The starting design is a 71-residue minibinder that lays three helices against its target, a bacterial HTH arsR-type domain-containing protein. All structures here are computed, and every change in binding is a prediction rather than a measurement.

Target: MDKQKAARQKSRALVFKALAHPSRLSIVEALVEGEHCVNELTDLLGIDASTTSRHLAILRNAGLIADEKRGACVYYRLQCTCVLTFIECVESVISRRADVDAGVPFEPAPSCRS

Starting design: SPYSIFASFFSFFGKAKSKNPDPELRKAIADFAEIFVKLVETSDDDGVNDELVAELVQAWDKILEAARRNS

Co-folded model of the target and the binder:
């Protein structure tokens, strides 16, 4: 149905937009190793807390991270642990674009670890 | 669901690195990857480039078309 196709395209755009930013990629990388609160992520990024919170909201709205309040702090975690592997595969494909155009097989990508 | 997007991509990537890869599928994946990286590179101070996002979604559809044609 046209409505289901439009919803899928909108969802895909939301996920891609959320990942296509250097600061949000850094947040994803940090969260692969474990949960973090806003203050820890702010320190890692070297930006202000309000900008960090905006990035976290974007990632959460795309379904990529989840939050949990624990006492006075809100902690964030990845919902999709393979997201970094996806980004690495994309980057490896780009670095070998001339090989792809010539039909050379891709080099093996890192395995997905959940 | 983000999970289904990533799982689909890994399946397509596996087909693209097989011994006899479909050149249409390989090109579609490479085109998608190029647009994604351009989007990352242009998202800093100017915000999100909605035209590139639309191109990226279209490039994803071309991967799906190439994968369906070969299944």
């Amino acid at each position: 149905m046209d409505k289901q196709k439009a919803a899928r395209q909108k969802s895909r755009a939301l996920v891609f937009k959320a990942l296509a930013h250097p600061s949000r990629l850094s947040i994803v990388e940090a969260l692969v190793e474990g949960e973090h609160c806003v203050n820890e992520l702010t320190d890692l990024l070297g930006i202000d807390a309000s900008t960090t919170s905006r990035h976290l909201a974007i990632l959460r709205n795309a379904g990529l991270i989840a939050d949990e309040k624990r006492g006075a702090c809100v902690y964030y975690r990845l919902q999709c642990t393979c997201v970094l592997t996806f980004i690495e595969c994309v980057e490896s494909v780009i670095s070998r674009r001339a090989d792809v155009d010539a039909g050379v097989p891709f080099e093996p990508a890192p395995s997905c670890r959940s | 669901s983000p999970y289904s997007i990533f799982a689909s991509f890994f399946s397509f990537f596996g087909k693209a690195k097989s011994k006899n890869p479909d050149p249409e599928l390989r090109k579609a994946i490479a085109d998608f990857a190029e647009i994604f990286v351009k989007l990352v590179e242009t998202s800093d101070d100017d915000g999100v480039n909605d035209e590139l996002v639309a191109e990226l979604v279209q490039a994803w559809d071309k991967i799906l078309e190439a994968a369906r044609r070969n299944s």

The interface is mostly hydrophobic. Binder helix 1 sets Ile5 and a row of phenylalanines against a target surface running from Val15 to Phe86 and Cys89. Helix 2 adds Phe32 and Phe36 near target Phe16, Leu19 and Phe86, while helix 3 covers target Gln9 through Lys17. Salt bridges to target Arg12 and Arg97 line the edges. Each mutant below is made from the best design so far and compared with it.

Val48Ile leaves predicted binding unchanged. This binder loop residue rests against target Lys17 before and after, and the extra methylene finds no new partner. Small additions elsewhere, including a salt bridge from binder Asp45 to target Arg54, make no evident difference.

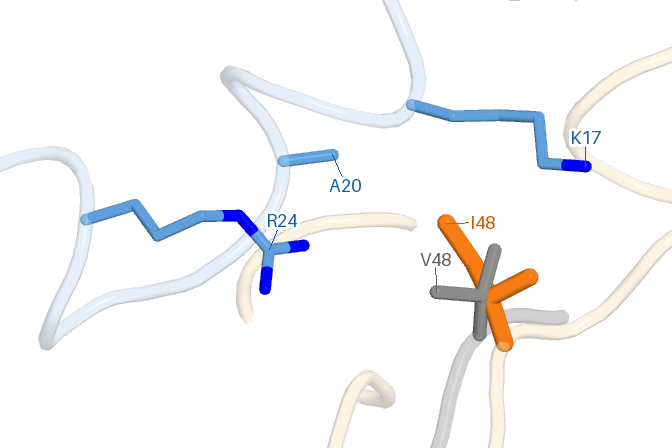
Val48Ile near target Lys17, Ala20 and Arg24, with the old side chain in gray, the new one in orange and target residues in blue. Throughout, dashed lines are the polar contacts of just the one model drawn; the text counts only contacts that most of the models share.

Ile5Tyr gives a predicted loss. In helix 1, the isoleucine fits against target Arg12, Val15 and Phe16, whereas the tyrosine only grazes target Arg8. The binder moves, and its Pro2 leaves target Val15, Gly63 and Leu64. The long, flat ring probably cannot fit where the compact branched chain does.

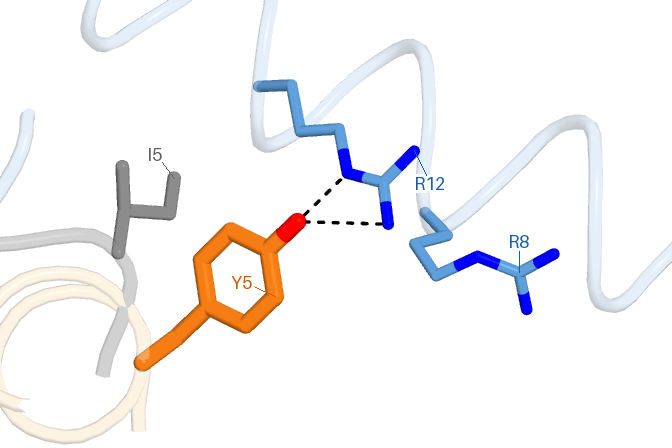
Ile5Tyr with target Arg8 and Arg12, the old binder overlaid on the new pose.

With Ala30Val + Asp31Gly + Asp61Ser, the design ranks about the same. Val30 in helix 2 makes firmer contact with target Val93, but Gly31 gives up the salt bridge to target Arg97, and Ser61 in helix 3 loses the bridge to target Arg12 and the hydrogen bond to Gln9. These exposed polar links may be worth little, or the added packing may offset their loss.

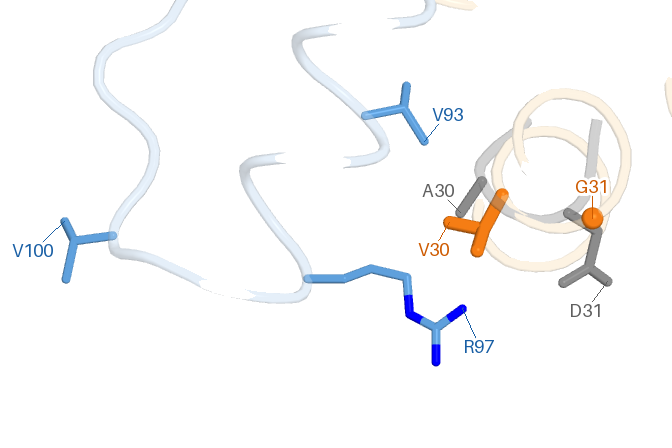
Ala30Val and Asp31Gly beside target Val93, Arg97 and Val100.

Asp31Glu has no real effect on predicted binding. The charge is preserved, yet the longer side chain no longer holds target Arg97 or any other partner. That salt bridge looks dispensable, perhaps because water competes well for charges at the rim.

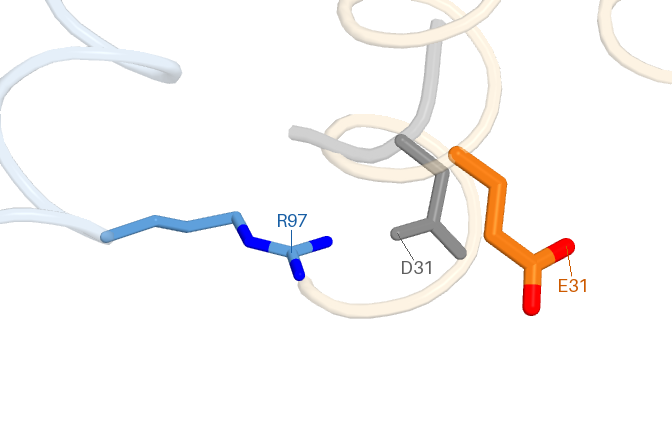
Asp31Glu and target Arg97.

Phe36Val brings a large predicted loss. From the middle of helix 2, the phenylalanine reaches target Leu19, Ala20, Phe86 and Val90. The mutant cannot be placed on the target with confidence, so its contacts are unknown, but a side chain as short as valine would likely leave a hole in the core of the interface.

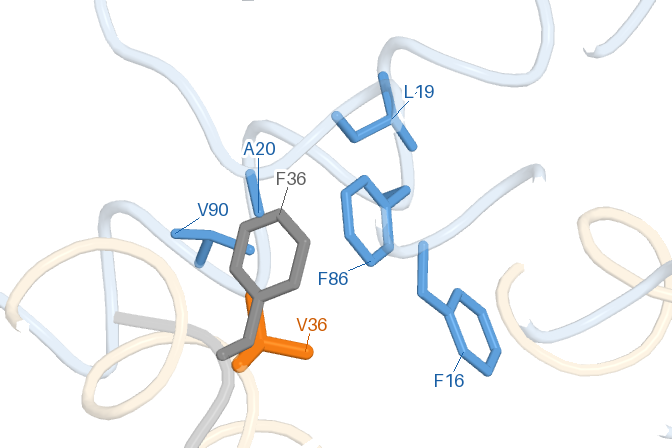
Phe36Val among target Phe16, Leu19, Ala20, Phe86 and Val90.

Phe10Ile gives a predicted gain and becomes the best design so far. The helix 1 phenylalanine touches target Cys82, Thr85, Phe86 and Cys112, while the isoleucine keeps only Thr85 in this model. A smaller hydrophobic group may sit more comfortably here, though the contacts alone do not explain the improvement.

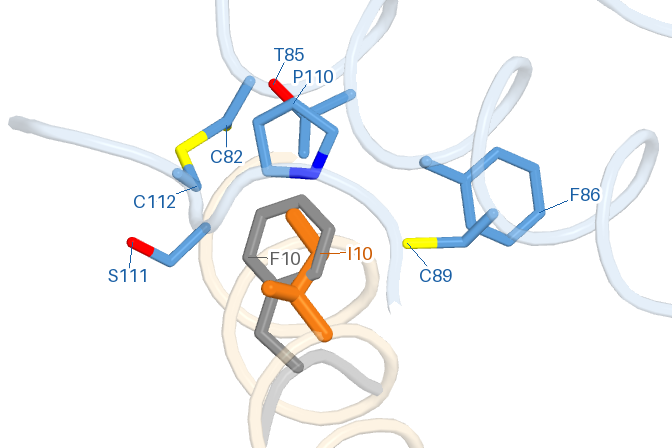
Phe10Ile near target Cys82, Thr85, Phe86, Cys89 and Cys112.

Predicted binding holds steady with Phe13Glu. One turn further along helix 1, the ring lies against target Cys89, Val93 and Phe106. Glutamate keeps Val93 and forms a salt bridge with target Arg96, apparently an even trade of hydrophobic contact for charge pairing. The mutation is not kept at this point.

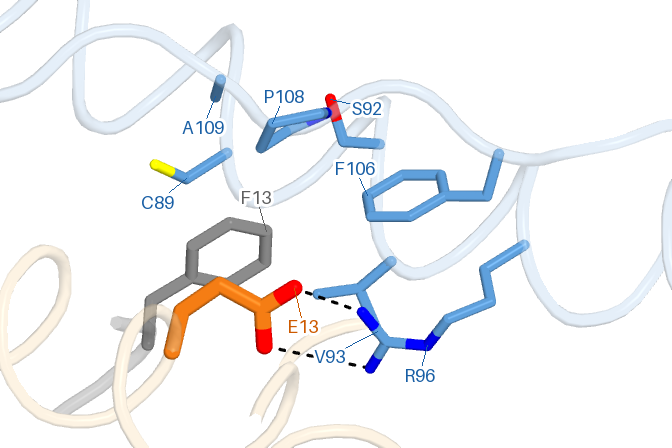
Phe13Glu with target Cys89, Val93, Arg96 and Phe106.

Tyr3Arg + Phe32Leu + Ala33Arg ranks far worse. Binder Tyr3 leaves target Cys80 and Cys82, position 32 leaves target Phe16 and Phe86, and position 33 leaves target Val90, Val93 and Ile94. None of the replacements finds a lasting partner, and the binder is displaced. A long, charged arginine seems ill suited to the alanine's snug hydrophobic site, but the three effects cannot be separated.

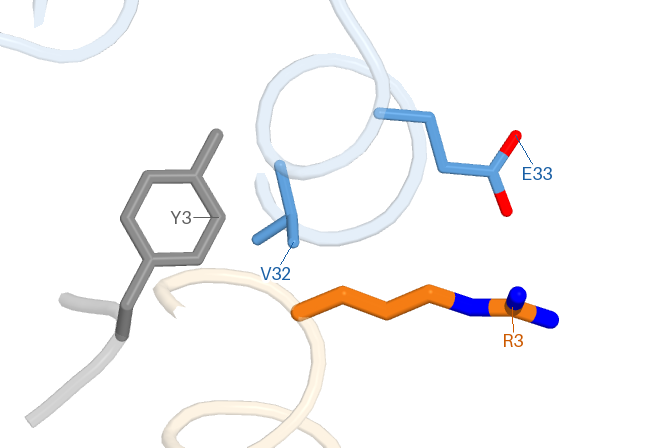
Tyr3Arg with target Val32 and Glu33, the old binder overlaid on the new pose.

Phe32Ile causes a large predicted loss. The helix 2 ring spans target Phe16 and Phe86, and isoleucine reaches only Phe86. The binder also settles differently, pulling its Ile5 away from target Val15 and Phe16. Hydrophobic character alone seems insufficient here: the site probably needs the reach and flat face of an aromatic ring.

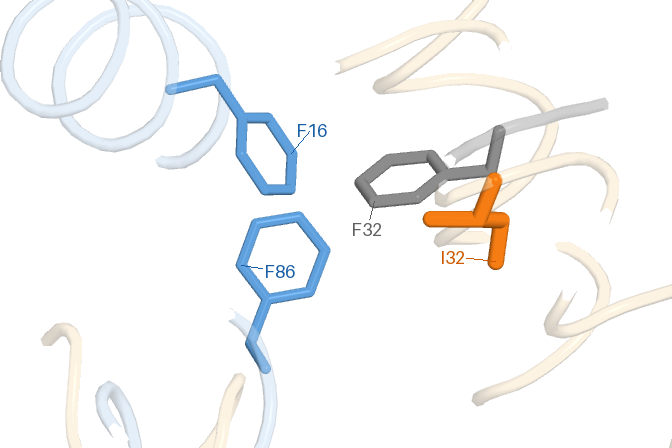
Phe32Ile with target Phe16 and Phe86.

Phe13Ile ranks level with the best design so far. Isoleucine only brushes target Cys89 and Val93 and lets go of target Phe106. As with glutamate, removing this ring costs little, which suggests that binder position 13 lies outside the essential core.

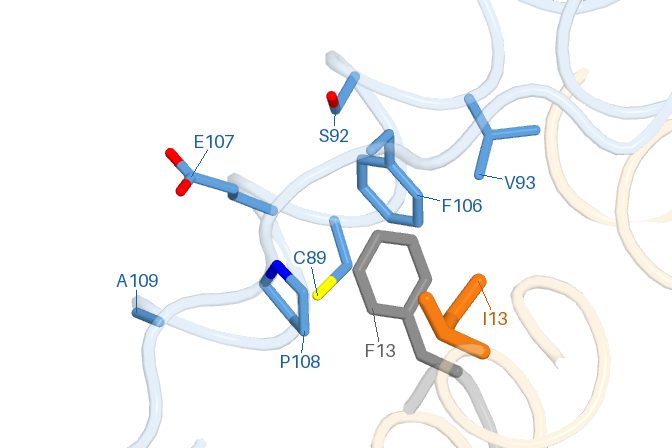
Phe13Ile near target Cys89, Val93 and Phe106.

Val57Ala reduces predicted binding. The valine in helix 3 nestles against target Gln9, Ala13 and Phe16, and alanine is too short to stay in touch with any of them. Alanine is generally the better helix former, so the lost packing is the likelier cause.

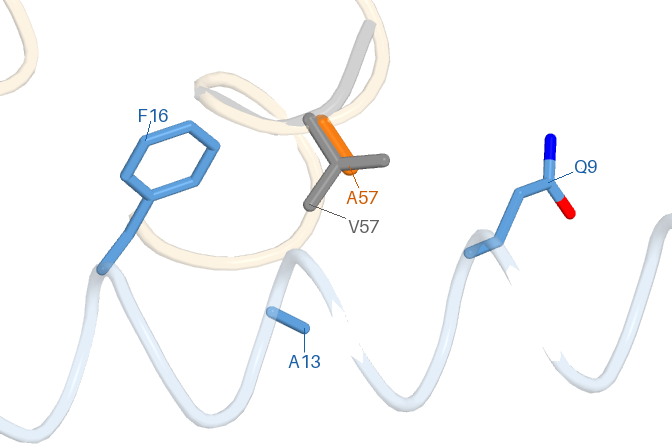
Val57Ala facing target Gln9, Ala13 and Phe16.

For Phe13Tyr + Lys17Arg + Leu56Phe, predicted binding is unchanged. Tyr13 keeps target Cys89 and Val93, trades Phe106 for Pro110 and hydrogen bonds to Ser92. Binder position 17, also in helix 1, leaves target Phe106 and brings its positive charge near target Arg96. In helix 3, Phe56 adds target Lys17 to the existing Phe16 contact. The additions may be balanced by repulsion and by losses elsewhere, such as binder Phe9 leaving target Cys89.

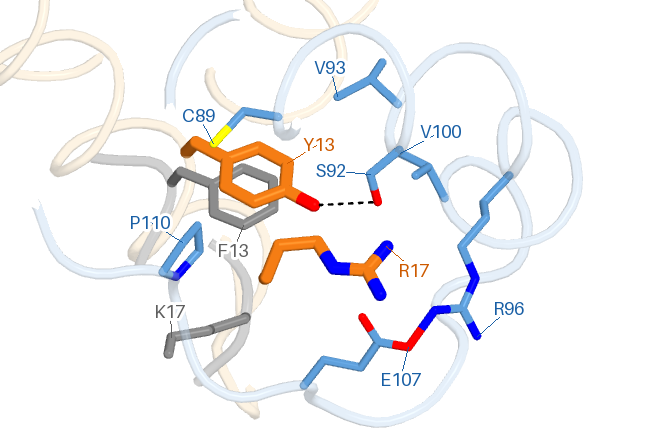
Phe13Tyr and Lys17Arg near target Cys89, Ser92, Val93, Arg96 and Pro110.

Phe13Glu + Lys17Arg + Trp60Tyr improves predicted binding, and all three mutations are carried forward. Glu13 again touches target Val93 and pairs with target Arg96. Binder Arg17 moves from target Phe106 to lie against that same arginine, where the glutamate may soften the repulsion. In helix 3, Tyr60 retains the tryptophan's contacts with target Arg12 and Phe16. Phe13Glu alone was neutral, so the gain seems to need at least one of the other two, but neither is tested singly.

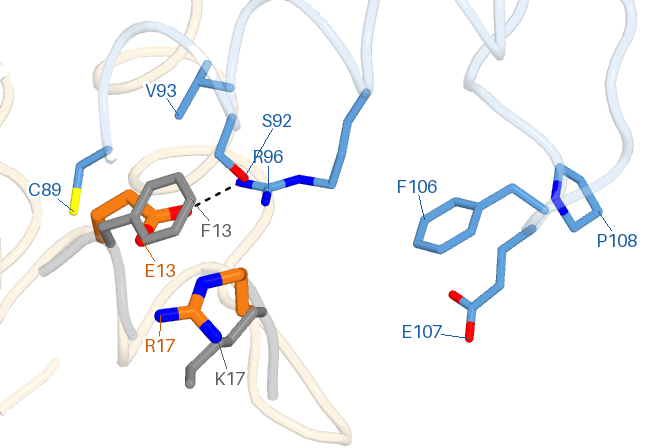
Phe13Glu and Lys17Arg with target Cys89, Val93, Arg96 and Phe106.

Arg26Pro produces neither a predicted gain nor a loss. The helix 2 arginine sits near the similarly charged target Arg96, and proline makes no lasting contact with the target. Any repulsion relieved may be small, or offset by proline's constraint on the backbone.

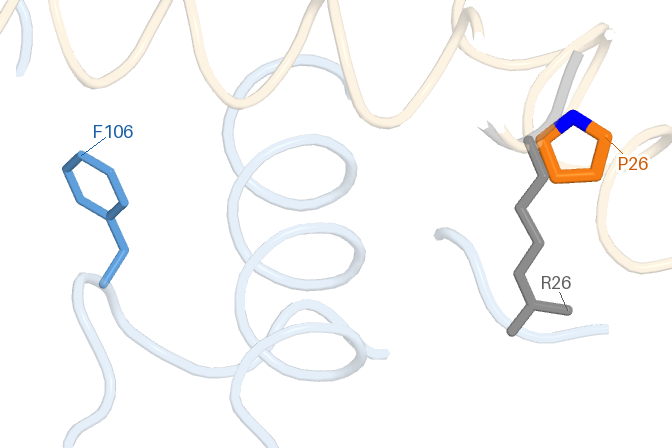
Arg26Pro near target Phe106.

Predicted binding falls sharply with Arg26Lys + Val57Ala + Tyr60Lys. No reliable arrangement of the complex emerges, so only the old contacts offer clues. Binder Val57 and Tyr60 both cover target Arg12 and Phe16, and Val57Ala has already ranked worse alone. Lysine at 60 would also remove a ring and put a positive charge by target Arg12. Those changes seem likelier causes than the conservative swap at 26, though that is an inference.

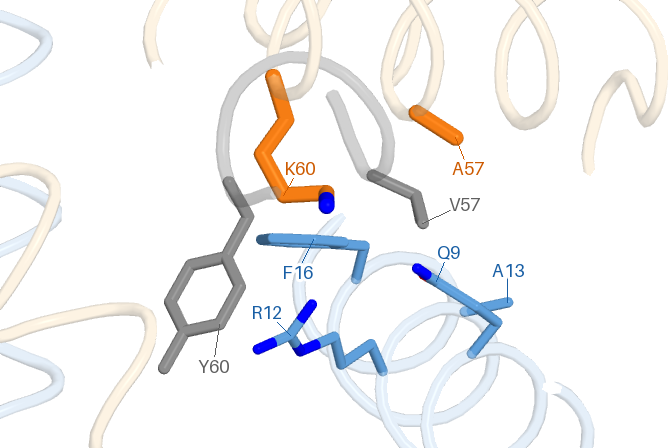
Val57Ala and Tyr60Lys with target Gln9, Arg12, Ala13 and Phe16.

Phe36Val, now made in the updated design, ranks worse. The valine touches target Val90 but misses Leu19, Ala20 and Phe86, which the ring reaches. Nearby, binder Val40 slips away from target Ala20 and Pro22. The predicted loss is smaller than before, but both results point to a site that needs a large side chain.

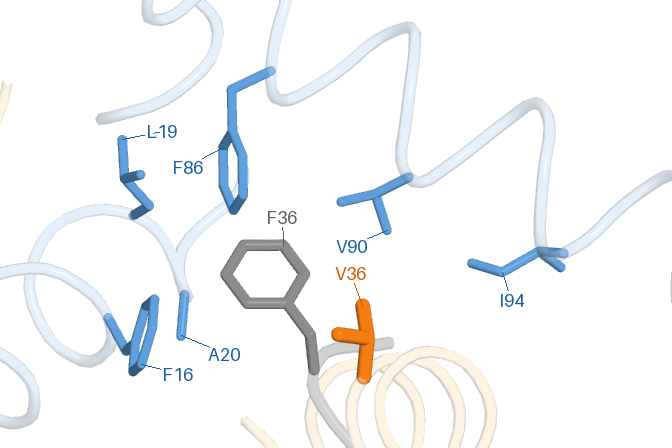
Phe36Val surrounded by target Phe16, Leu19, Ala20, Phe86, Val90 and Ile94.

Ile5Thr + Ile10Gln + Ile29Val leads to a large predicted loss. Thr5 keeps target Phe16 but drops Arg12 and Val15. Gln10 keeps target Thr85 and Cys89 but drops Phe86, which Ile10 touches in the current design. In helix 2, Val29 meets target Val93 just as isoleucine does. Two polar groups on the hydrophobic face of helix 1 are a plausible cause, although no mutation is isolated here.

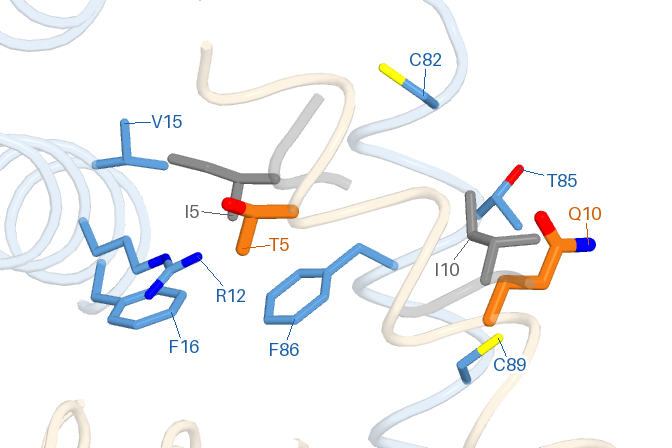
Ile5Thr and Ile10Gln near target Arg12, Val15, Phe16, Thr85, Phe86 and Cys89.

Leu39Thr yields a predicted gain and is kept. Both side chains touch target Ala20 from helix 2, so the visible differences lie nearby. In the following binder loop, Asp44 gains a backbone hydrogen bond to target His21 and Val48 comes against the same histidine, while binder Phe36 regains target Val90. The smaller threonine may let this end of the binder settle closer.

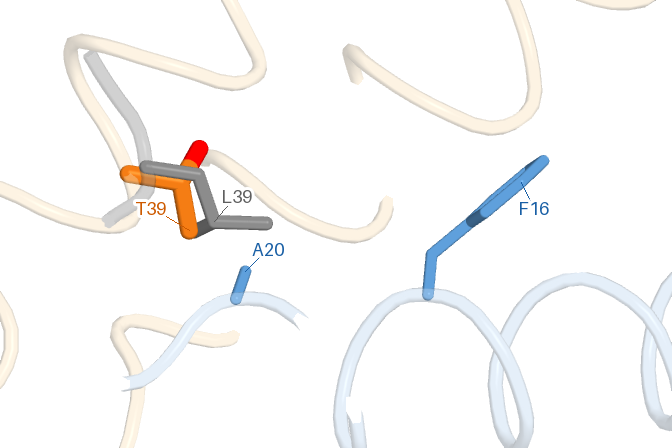
Leu39Thr beside target Phe16 and Ala20.

That mutant is the best design overall, carrying Phe10Ile + Phe13Glu + Lys17Arg + Leu39Thr + Trp60Tyr. It ranks far better than the starting design, and its interface is predicted with confidence.

Final design: SPYSIFASFISFEGKARSKNPDPELRKAIADFAEIFVKTVETSDDDGVNDELVAELVQAYDKILEAARRNS

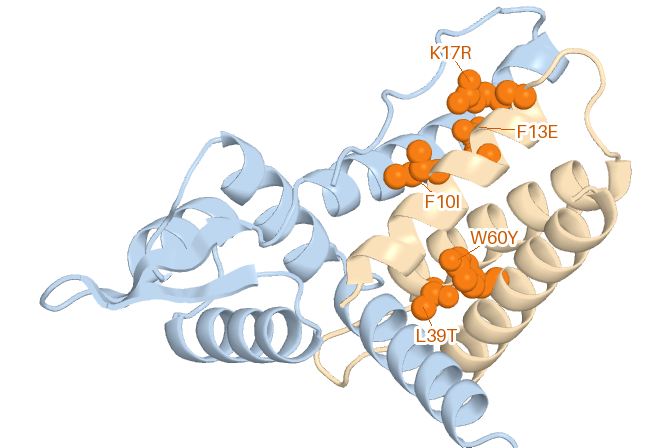
The whole final complex, with the target in pale blue, the binder in pale orange and side chains that differ from the start as orange spheres.

For this target, the predictions favor a closely fitted hydrophobic core over its Phe16, Leu19, Ala20 and Phe86. Binder positions 32 and 36 carry that core and do best with phenylalanine. Ile5 and Val57 support it with branched side chains against the target helix bearing Arg12 and Phe16, where an aromatic residue at binder position 60 also fits. Binder Phe6 and Phe9 contact the same core but are never varied, so their contribution is untested.

Larger side chains are not always favored: isoleucine ranks above phenylalanine at binder position 10, and threonine above leucine at 39. The rim is more forgiving, with binder positions 13, 26, 31 and 48 all accepting substitutions. Glu13 pairs with target Arg96, though its predicted benefit appears only in the company of Arg17 and Tyr60.

The predictions argue against shrinking binder positions 32, 36 or 57, or putting a bulky ring at 5. Combinations that bring polar or charged side chains into the hydrophobic contacts at 5 and 10, at 33 or at 60 also fare badly, although those substitutions are never tested alone.